# Editing a minibinder against a SEC-C domain-containing protein

The binder covers a surface of helices, strands and loops on a SEC-C domain-containing protein from an Anaerolineales bacterium. This surface offers a cluster of aromatic side chains, a helical face of mixed polarity, and a loop rich in proline and charged residues.

Target sequence: MKPPEFCPCQSGQPYATCCQPYHDGQPIPHPLALMRARYSAFALNLPEFLMATTAPDNPGYRPDSRRWRQELRGYCRRTRFHGLTILKVEGGSKPDEGYVTFRARLISGGRDGSFTERSRFVRVDNRWLYHSGVLS

Starting minibinder, 85 residues: FSLLRRQFVVQRDENGNPKVMVYETYMGNYVVAFLKDGKPKKVVWFDKNAEVLELKSLDGKPITEEEIEEARKILKEVIKKLENQ

In silico complex, binder last:
């Protein structure tokens, strides 16, 4: 699959200068950047990035990485991502905590699967990870 | 942003924090999480027939057969409610 010209995260920037550096291993500077990079990773079917940036205590973190990868690939293949709106960015009670509220627009399995989530991000060993989310 | 399709707060503690959560995944499986002070401690993965797929302990203690059976009972009640909607 060839890289997209514009970043799937809807930032308006080219992929090469937006999320691609993070997918290629560059340090992620803050929760908003991680949120956009995870959205793009879903849109581009990059399960290793999603697995590597999920906090282990997240209930969706699956110890069986092979099955987790299979589930992520399956979901990404059946899902078309067509919109991301950042609604709010907040700091946490500490500098190692942050929140991003967003609406993702998508079609999954031919049905509208769009949702709004307030995502919590935590920094562990100087790396930002997706911790949990509240859907609405 | 994850594979979780829906989430249900089944029980809350006295401070309103979730104590038991059930999640439905996009792949048709379920996750039951037991929490303390809003933090997950034990997580049981089930298939759609409530058979155990995977266990994860976050408190350093094995998940007991009693806890698995409690989780299965909770899941079956949630599934029953979903089928009646």
């Amino acid at each position: 699959m060839k890289p997209p010209e514009f970043c799937p995260c809807q930032s308006g920037q080219p992929y090469a200068t937006c999320c691609q550096p993070y997918h290629d291993g560059q340090p992620i500077p803050h929760p908003l950047a991680l949120m956009r990079a995870r959205y793009s990773a879903f849109a581009l079917n990059l399960p290793e990035f999603l697995m590597a940036t999920t906090a282990p205590d997240n209930p969706g973190y699956r110890p069986d990485s092979r099955r987790w990868r299979q589930e992520l690939r399956g979901y990404c293949r059946r899902t078309r991502f067509h919109g991301l709106t950042i609604l709010k960015v907040e700091g946490g009670s500490k500098p190692d905590e942050g929140y991003v509220t967003f609406r993702a627009r998508l079609i999954s399995g031919g049905r509208d699967g769009s949702f709004t989530e307030r995502s919590r991000f935590v920094r562990v060993d100087n790396r930002w990870l997706y911790h949990s989310g509240v859907l609405s | 942003f994850s594979l979780l399709r829906r989430q249900f707060v089944v029980q809350r503690d006295e401070n309103g924090n979730p104590k038991v959560m059930v999640y439905e995944t996009y792949m048709g499986n379920y996750v039951v999480a037991f929490l303390k002070d809003g933090k997950p401690k034990k997580v049981v993965w089930f298939d759609k027939n409530a058979e155990v797929l995977e266990l994860k302990s976050l408190d350093g203690k094995p998940i007991t057969e009693e806890e698995i059976e409690e989780a299965r009972k909770i899941l079956k009640e949630v599934i029953k409610k979903l089928e009646n909607q």

At the start, binder F1 sits in the aromatic cluster, while binder L3, Y26 and M27 lie along the target helix bearing E71, L72 and Y75. Binder Y23, W45, E54, K56 and L58 meet the target loop from P56 to D64, and binder Q7 reaches a target strand at G133.

All structures and outcomes here come from prediction, not measurement. Each variant is made from the incumbent, the best design so far, and compared with it.

1. Y23->A/L53->F edits two binder strands. Y23, in the second strand, rests against target P59, while L53, in the fifth, only grazes target R62. The result is a large predicted loss. A23 has no lasting contact, binder M21 now meets P59, and F53 still only grazes R62. Removing an aromatic ring from a proline is a plausible cost, although the two edits are not tested separately.

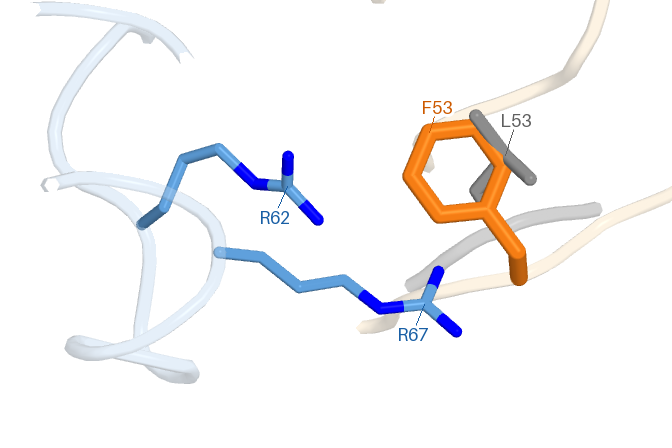
L53->F near target R62 and R67, with the old side chain in gray, the new one in orange and target residues in blue. Here and below, any dashes link polar atoms that lie close in one sampled model; a bond that most other predictions lack is treated as absent in the text.

2. L3->N puts a polar amide in the binder's N-terminal loop, where leucine touches target E71, L72 and Y75. The edit is predicted to be neutral and is not carried forward. N3 keeps L72, gives up Y75 and hydrogen-bonds to E71, while binder M27 gains target G74. The new contacts may roughly repay the lost hydrophobic packing.

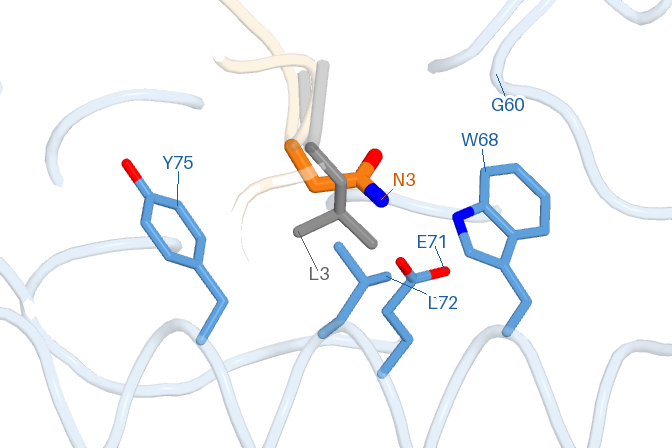
L3->N beside target E71, L72 and Y75.

3. L3->M/E54->R replaces the same helix-facing leucine and reverses a charge in the binder's fifth strand. There E54 forms a salt bridge with target R62, lies against P63 and D64, and hydrogen-bonds to the D64 backbone. The modelled interface deteriorates sharply, and the binder can no longer be placed reliably. Repulsion between the new arginine and target R62 is a reasonable suspect, though the methionine may contribute.

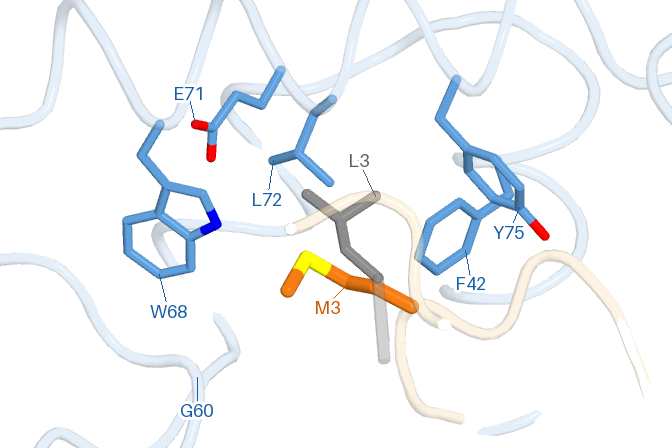
L3->M among target W68, E71, L72 and Y75.

4. Q7->M/K56->R changes two binder residues that hydrogen-bond to the target's backbone. Q7, in the first strand, bonds to G133; K56, in the fifth, bonds to P56, N58 and Y61 and touches P63. The pair is predicted to be strongly deleterious. M7 trades its bond for contact with target L135. R56 keeps the bonds to P56 and N58 but merely touches Y61 and P63, and binder E54 lets go of target D64. Lost hydrogen bonds at either site could be responsible.

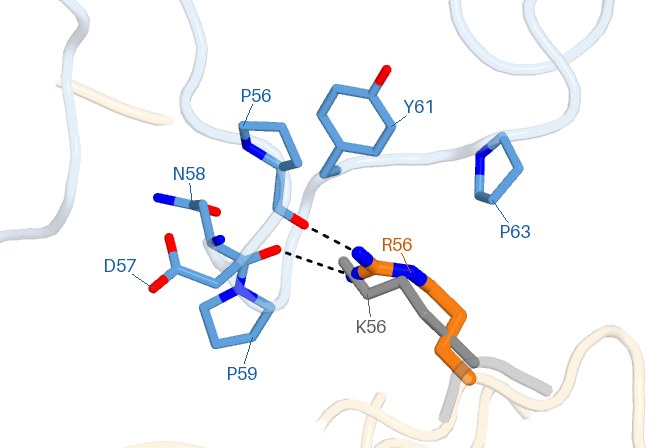
K56->R with target P56, N58, Y61 and P63.

5. F1->L/K56->G shrinks the binder's first residue and removes the lysine side chain that bonds to the target loop. F1 nestles among target M35, Y39, F42, F81, F102 and F115, and its backbone hydrogen-bonds to target R38, E117 and Y130. A large predicted loss follows, with no dependable binding geometry. Two separate attachment points are probably weakened at once, in unknown proportions.

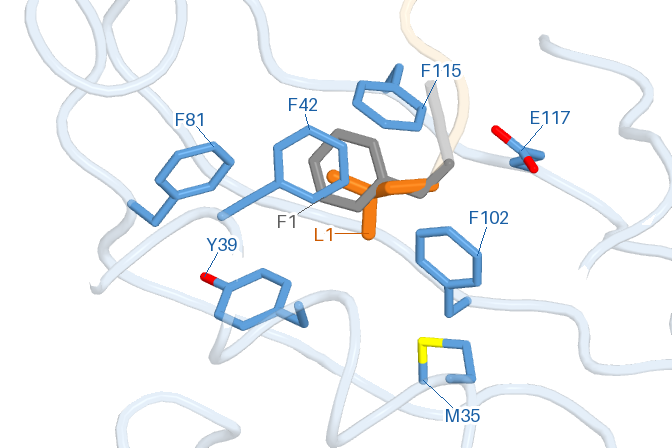
F1->L amid target M35, Y39, F42, F81, F102 and F115.

6. S2->K/L3->F enlarges two neighbors in the binder's N-terminal loop. S2 only brushes target F42 and Y130, and L3 lies on target E71, L72 and Y75. The modelled interface deteriorates greatly. K2 reaches target F115 and L135, while F3 touches target G60, L72 and Y75 but not E71. These contacts do not explain so large a loss.

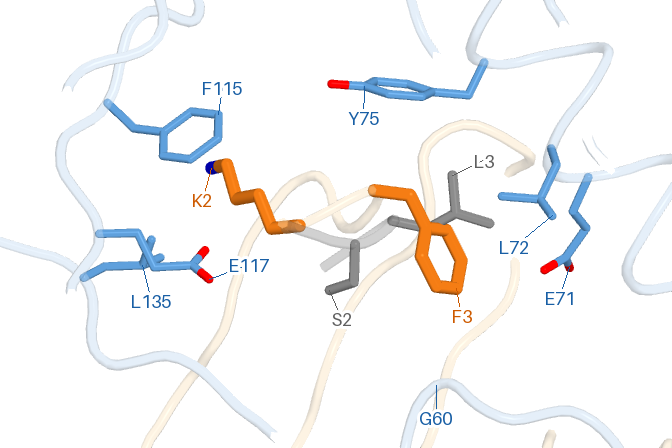
S2->K/L3->F with target G60, E71, L72, Y75, F115 and L135.

7. F1->P alone replaces the binder phenylalanine that fills the aromatic cluster. It is predicted to be deleterious. P1 touches target R38, Y39, F42, F102 and F115 but misses M35 and F81, and only the backbone bond to R38 survives. Elsewhere, binder M27 and E54 add packing against target G74 and R62, respectively. Proline's small ring seems to fill the site only partly, and its constrained backbone may suit the polar partners less well.

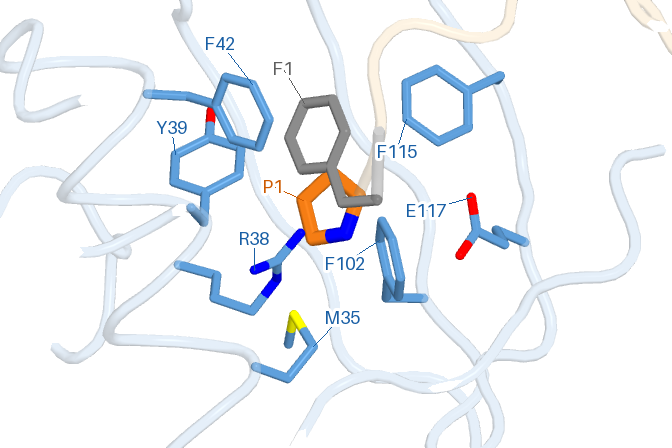
F1->P among target R38, Y39, F42, F102 and F115.

8. F1->M/E54->K puts a flexible chain in place of the binder's ring in the aromatic cluster, and a positive charge in place of its partner for target R62. The predicted loss is large, and the binder's position becomes too uncertain to read contacts. Both poorer filling of the cluster and charge repulsion are plausible, so this variant says little about methionine by itself.

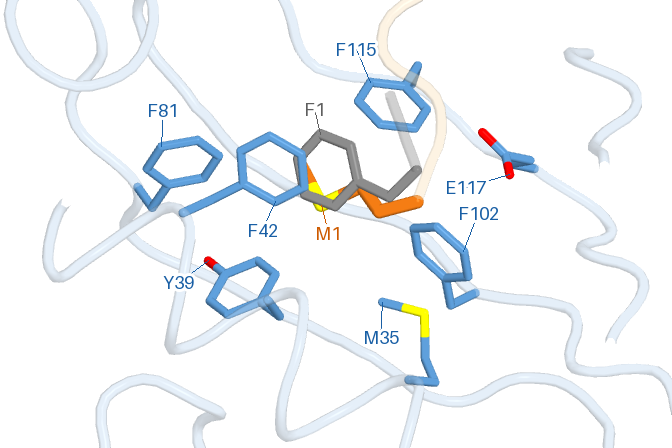
F1->M with target M35, Y39, F42, F81, F102 and F115.

9. F1->L/L58->E combines leucine at the aromatic cluster with an edit to a binder loop, where L58 leans on target D57. This variant is predicted to be strongly deleterious. No trustworthy arrangement of the complex emerges. A glutamate beside D57 could be repelled, adding to any cost of losing the phenyl ring.

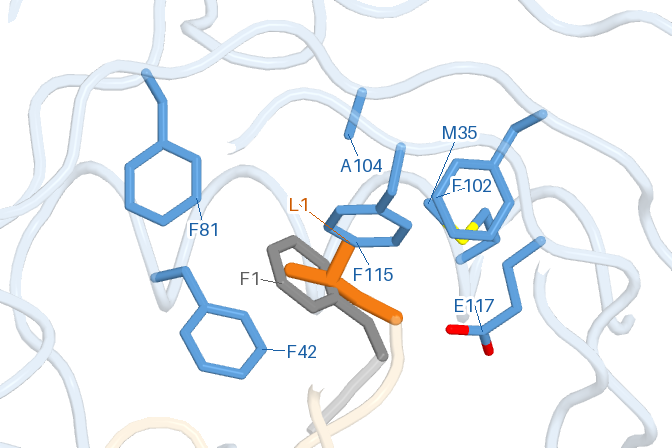
F1->L near target M35, F42, F81, F102, A104 and F115.

10. L58->K changes only that binder leucine, placing a positive charge where it touches the acidic target D57. The outcome is a large predicted loss, and the binder has no well-defined placement. A salt bridge might have seemed likely, but nearby opposite charges do not guarantee one. Leucine's shape or hydrophobicity may matter here, though there are no contacts to confirm it.

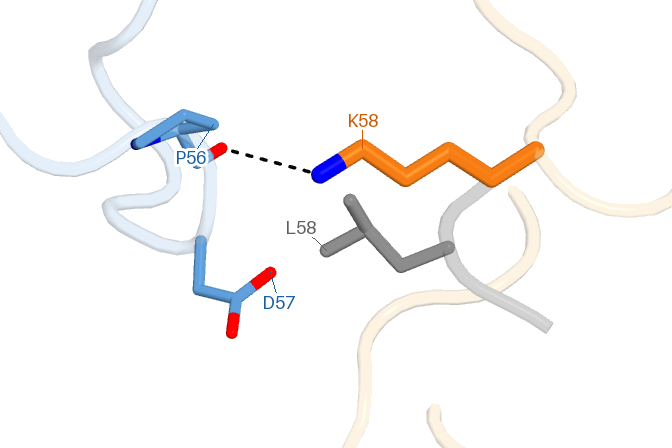
L58->K beside target P56 and D57.

11. F1->L/K56->Y again puts leucine in the aromatic cluster, now with tyrosine replacing the binder lysine that bonds to target P56, N58 and Y61. The modelled interface deteriorates, though less than in the earlier F1->L variants. L1 keeps its backbone bonds and touches target Y39, F42 and F115, losing M35, F81 and F102. Y56 bonds only to P56 while lying against target Y61 and P63, and binder L4 gains target P59. Leucine can evidently occupy the cluster, so the partner edits probably account for the deeper losses in variants 5 and 9.

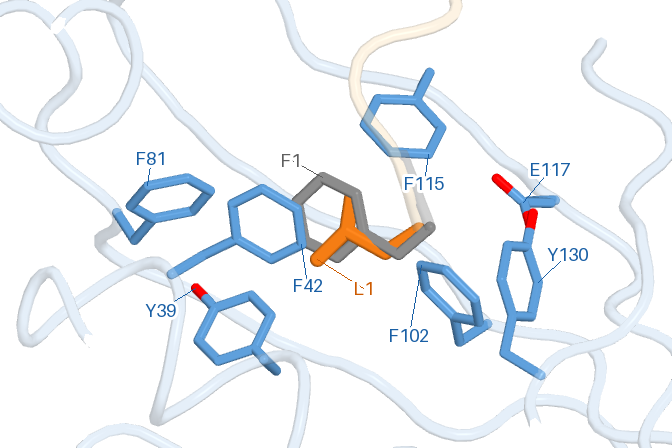
F1->L with target Y39, F42, F115, E117 and Y130.

12. F1->G removes the binder's side chain from the aromatic cluster altogether. It is predicted to be strongly deleterious. G1 retains only the backbone bond to target R38, and a new hydrogen bond from binder T25 to target E71 does not compensate. The single edits now rank phenylalanine above proline above glycine, suggesting that hydrophobic filling matters and may also hold the backbone in place.

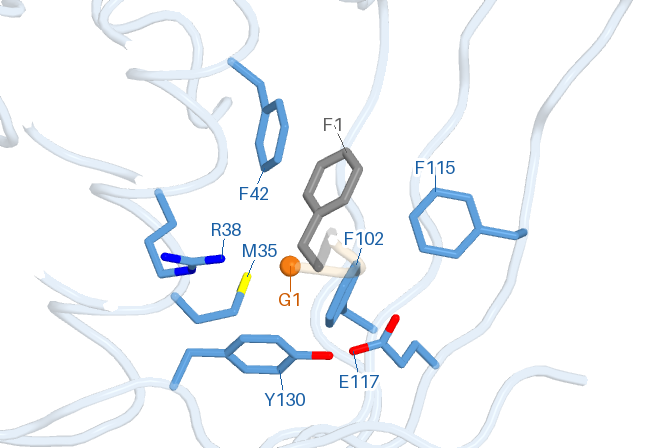
F1->G amid target M35, R38, F42, F102 and F115.

13. E54->K isolates the charge reversal at the binder residue that pairs with target R62 and contacts P63 and D64. The predicted loss is large, leaving no reliable bound structure. Turning a salt bridge into a repulsion is the likely cause. That reading also fits variants 3 and 8, which both put a positive charge here.

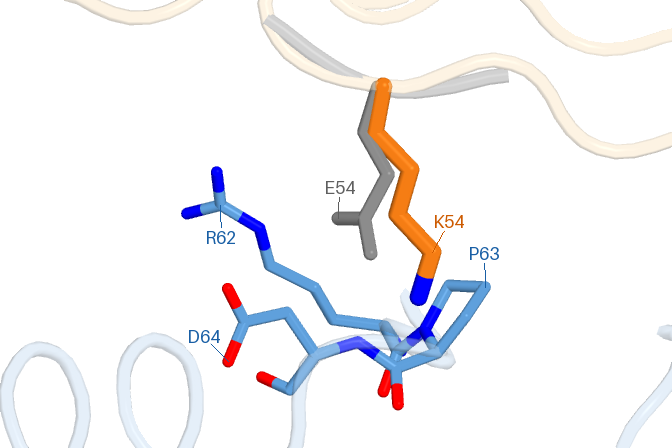
E54->K, laid onto the incumbent's pose, beside target R62, P63 and D64.

14. F1->W/K56->E enlarges the binder's ring in the aromatic cluster and reverses the charge of the lysine bonded to the target loop's backbone. The modelled interface deteriorates severely, and the binder shifts. W1 keeps its backbone bonds and adds target Y75 and L106, but loses M35. E56 abandons the backbone for a salt bridge with target R62 and a hydrogen bond to S65, while binder W45 and E54 both lose R62. Binder M21 and Y23 make new contacts with target P59, and binder T25 with target E71. Glutamate cannot donate hydrogen bonds to carbonyls, which may drive the rearrangement, but tryptophan's bulk could too.

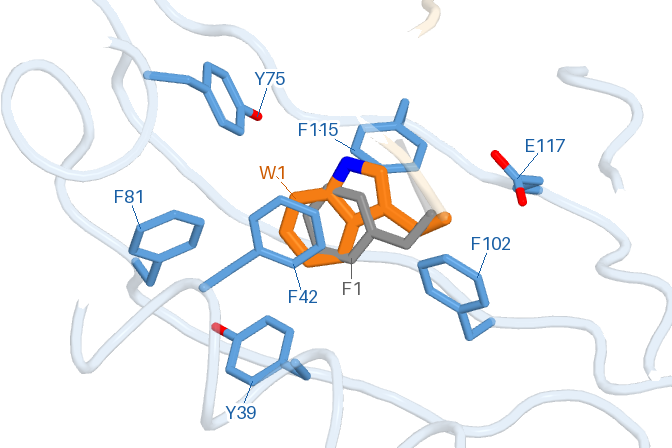
F1->W among target Y39, F42, Y75, F81, F102 and F115.

15. M27->E/W45->F edits a binder loop residue touching target E71 and a fourth-strand residue lying against target G60 and R62. The pair is predicted to be beneficial and becomes the incumbent. E27 still touches E71, F45 keeps G60 and R62 and adds target P63, and binder L4 gains target P59. The smaller ring may let the target loop settle more comfortably. The contacts suggest no benefit from placing two glutamates together, but neither edit can be credited alone.

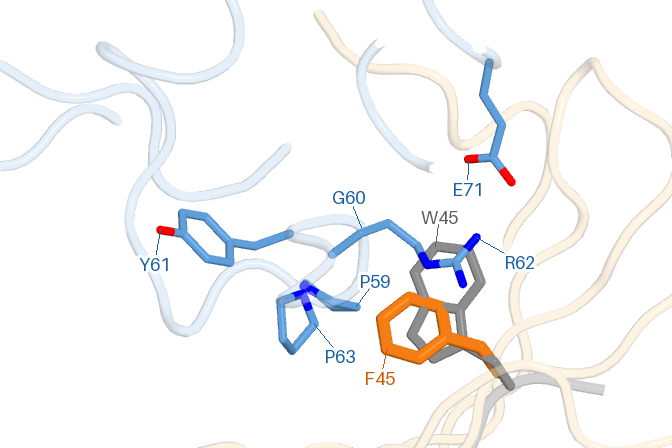
W45->F with target P59, G60, Y61, R62 and P63.

16. A33->E, added to M27->E/W45->F, lengthens a residue in the binder's third strand that has no persistent contact with the target. The modelled interface improves, and this variant becomes the incumbent. E33 now reaches target P59. No salt bridge appears, so the gain may come from the longer side chain covering more of the proline; any role for its charge is unclear.

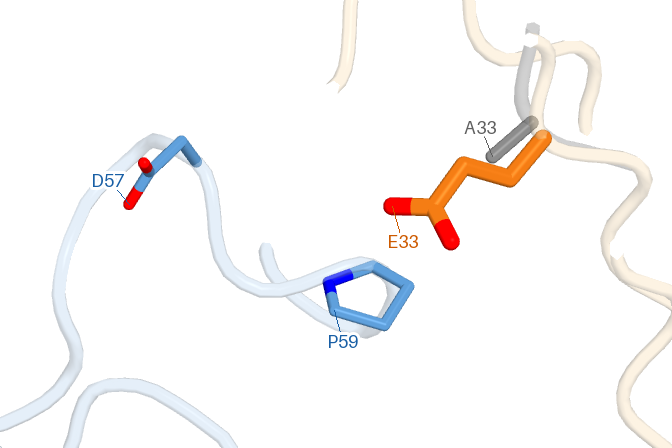
A33->E near target D57 and P59.

17. L4->Y changes a residue in the binder's N-terminal loop that, in the incumbent, lies against target P59 and G60. The result is a predicted loss, and leucine stays. Y4 keeps P59 and hydrogen-bonds to the G60 backbone. Binder S2 gains bonds to target E117 and Y130, while binder L3 loses target E71. The larger ring may rearrange the loop unfavorably despite the added bonds, but the contacts do not settle the cause.

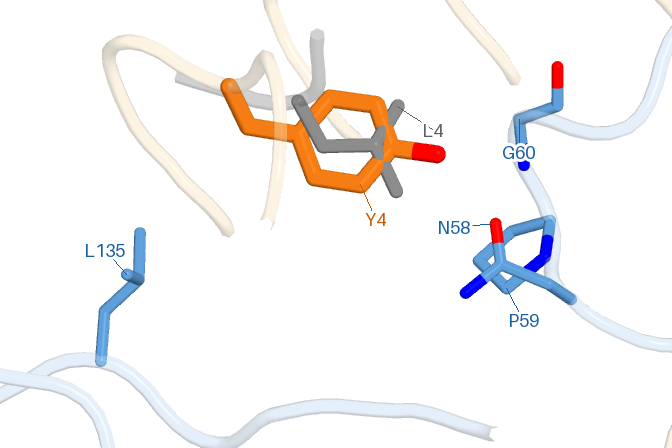
L4->Y beside target N58, P59, G60 and L135.

18. Y26->I/V31->F replaces a binder loop tyrosine resting on target Y75 and a third-strand valine touching target P59. The variant is predicted to be strongly deleterious and is dropped. I26 still meets Y75, and F31 covers target P59 and G60, but binder L4 loses both of those residues and binder E33 loses P59. The phenylalanine may crowd out its neighbors, though losing the aromatic ring at position 26 could also matter.

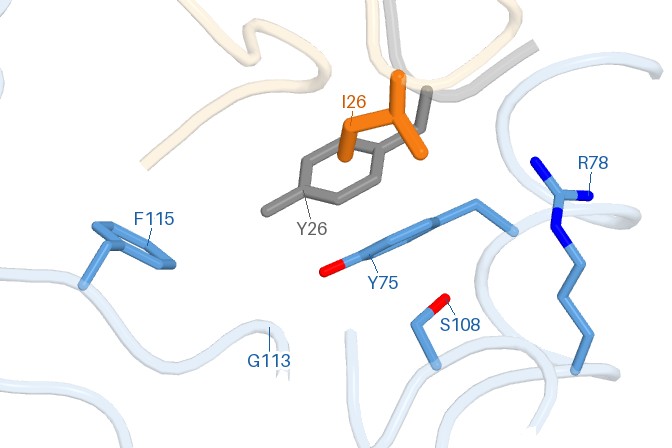
Y26->I with target Y75, R78, S108, G113 and F115.

The best design overall is variant 16, which carries M27->E/A33->E/W45->F. It shows a large predicted gain over the start, and its interface is modelled with confidence.

Final sequence: FSLLRRQFVVQRDENGNPKVMVYETYEGNYVVEFLKDGKPKKVVFFDKNAEVLELKSLDGKPITEEEIEEARKILKEVIKKLENQ

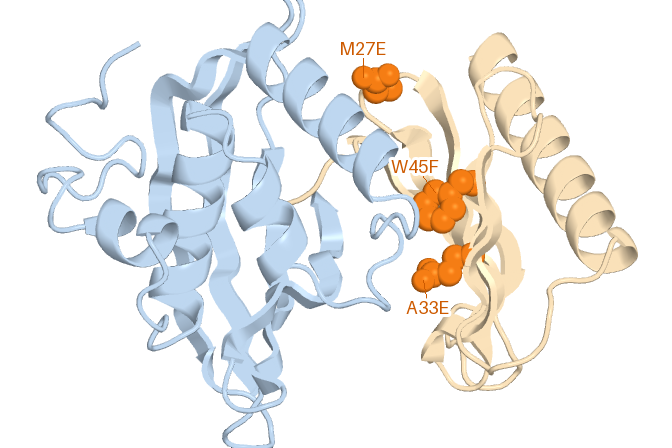
The final complex, with the target in pale blue, the binder in pale orange and the side chains that differ from the start as orange spheres.

## What this target wants from a binder

The predictions favor phenylalanine at binder position 1, filling the target's cluster of M35, Y39, F42, F81, F102 and F115 while its backbone bonds to R38, E117 and Y130. Proline and glycine are disfavored there. Leucine, methionine and tryptophan appear only in losing pairs, so their own costs are unknown.

Along the target loop, the predictions favor glutamate at binder position 54 to pair with R62, lysine at 56 to donate hydrogen bonds to the backbone, and leucine at 58 against D57. Target P59 is best surrounded by binder L4, Y23, V31 and the longer E33. Binder F45, against target R62, and E27, against target E71, are favored as a pair. Binder Q7 bonds to the target strand at G133 and L135, and binder L3 and Y26 cover the helix around target Y75, with position 3 also tolerating asparagine.

The predictions argue most clearly against a positive charge at binder position 54, lysine at 58 and an emptied aromatic cluster. They also disfavor tyrosine at binder position 4 and, less certainly, extra bulk at positions 2, 3 and 31, even where it adds contacts.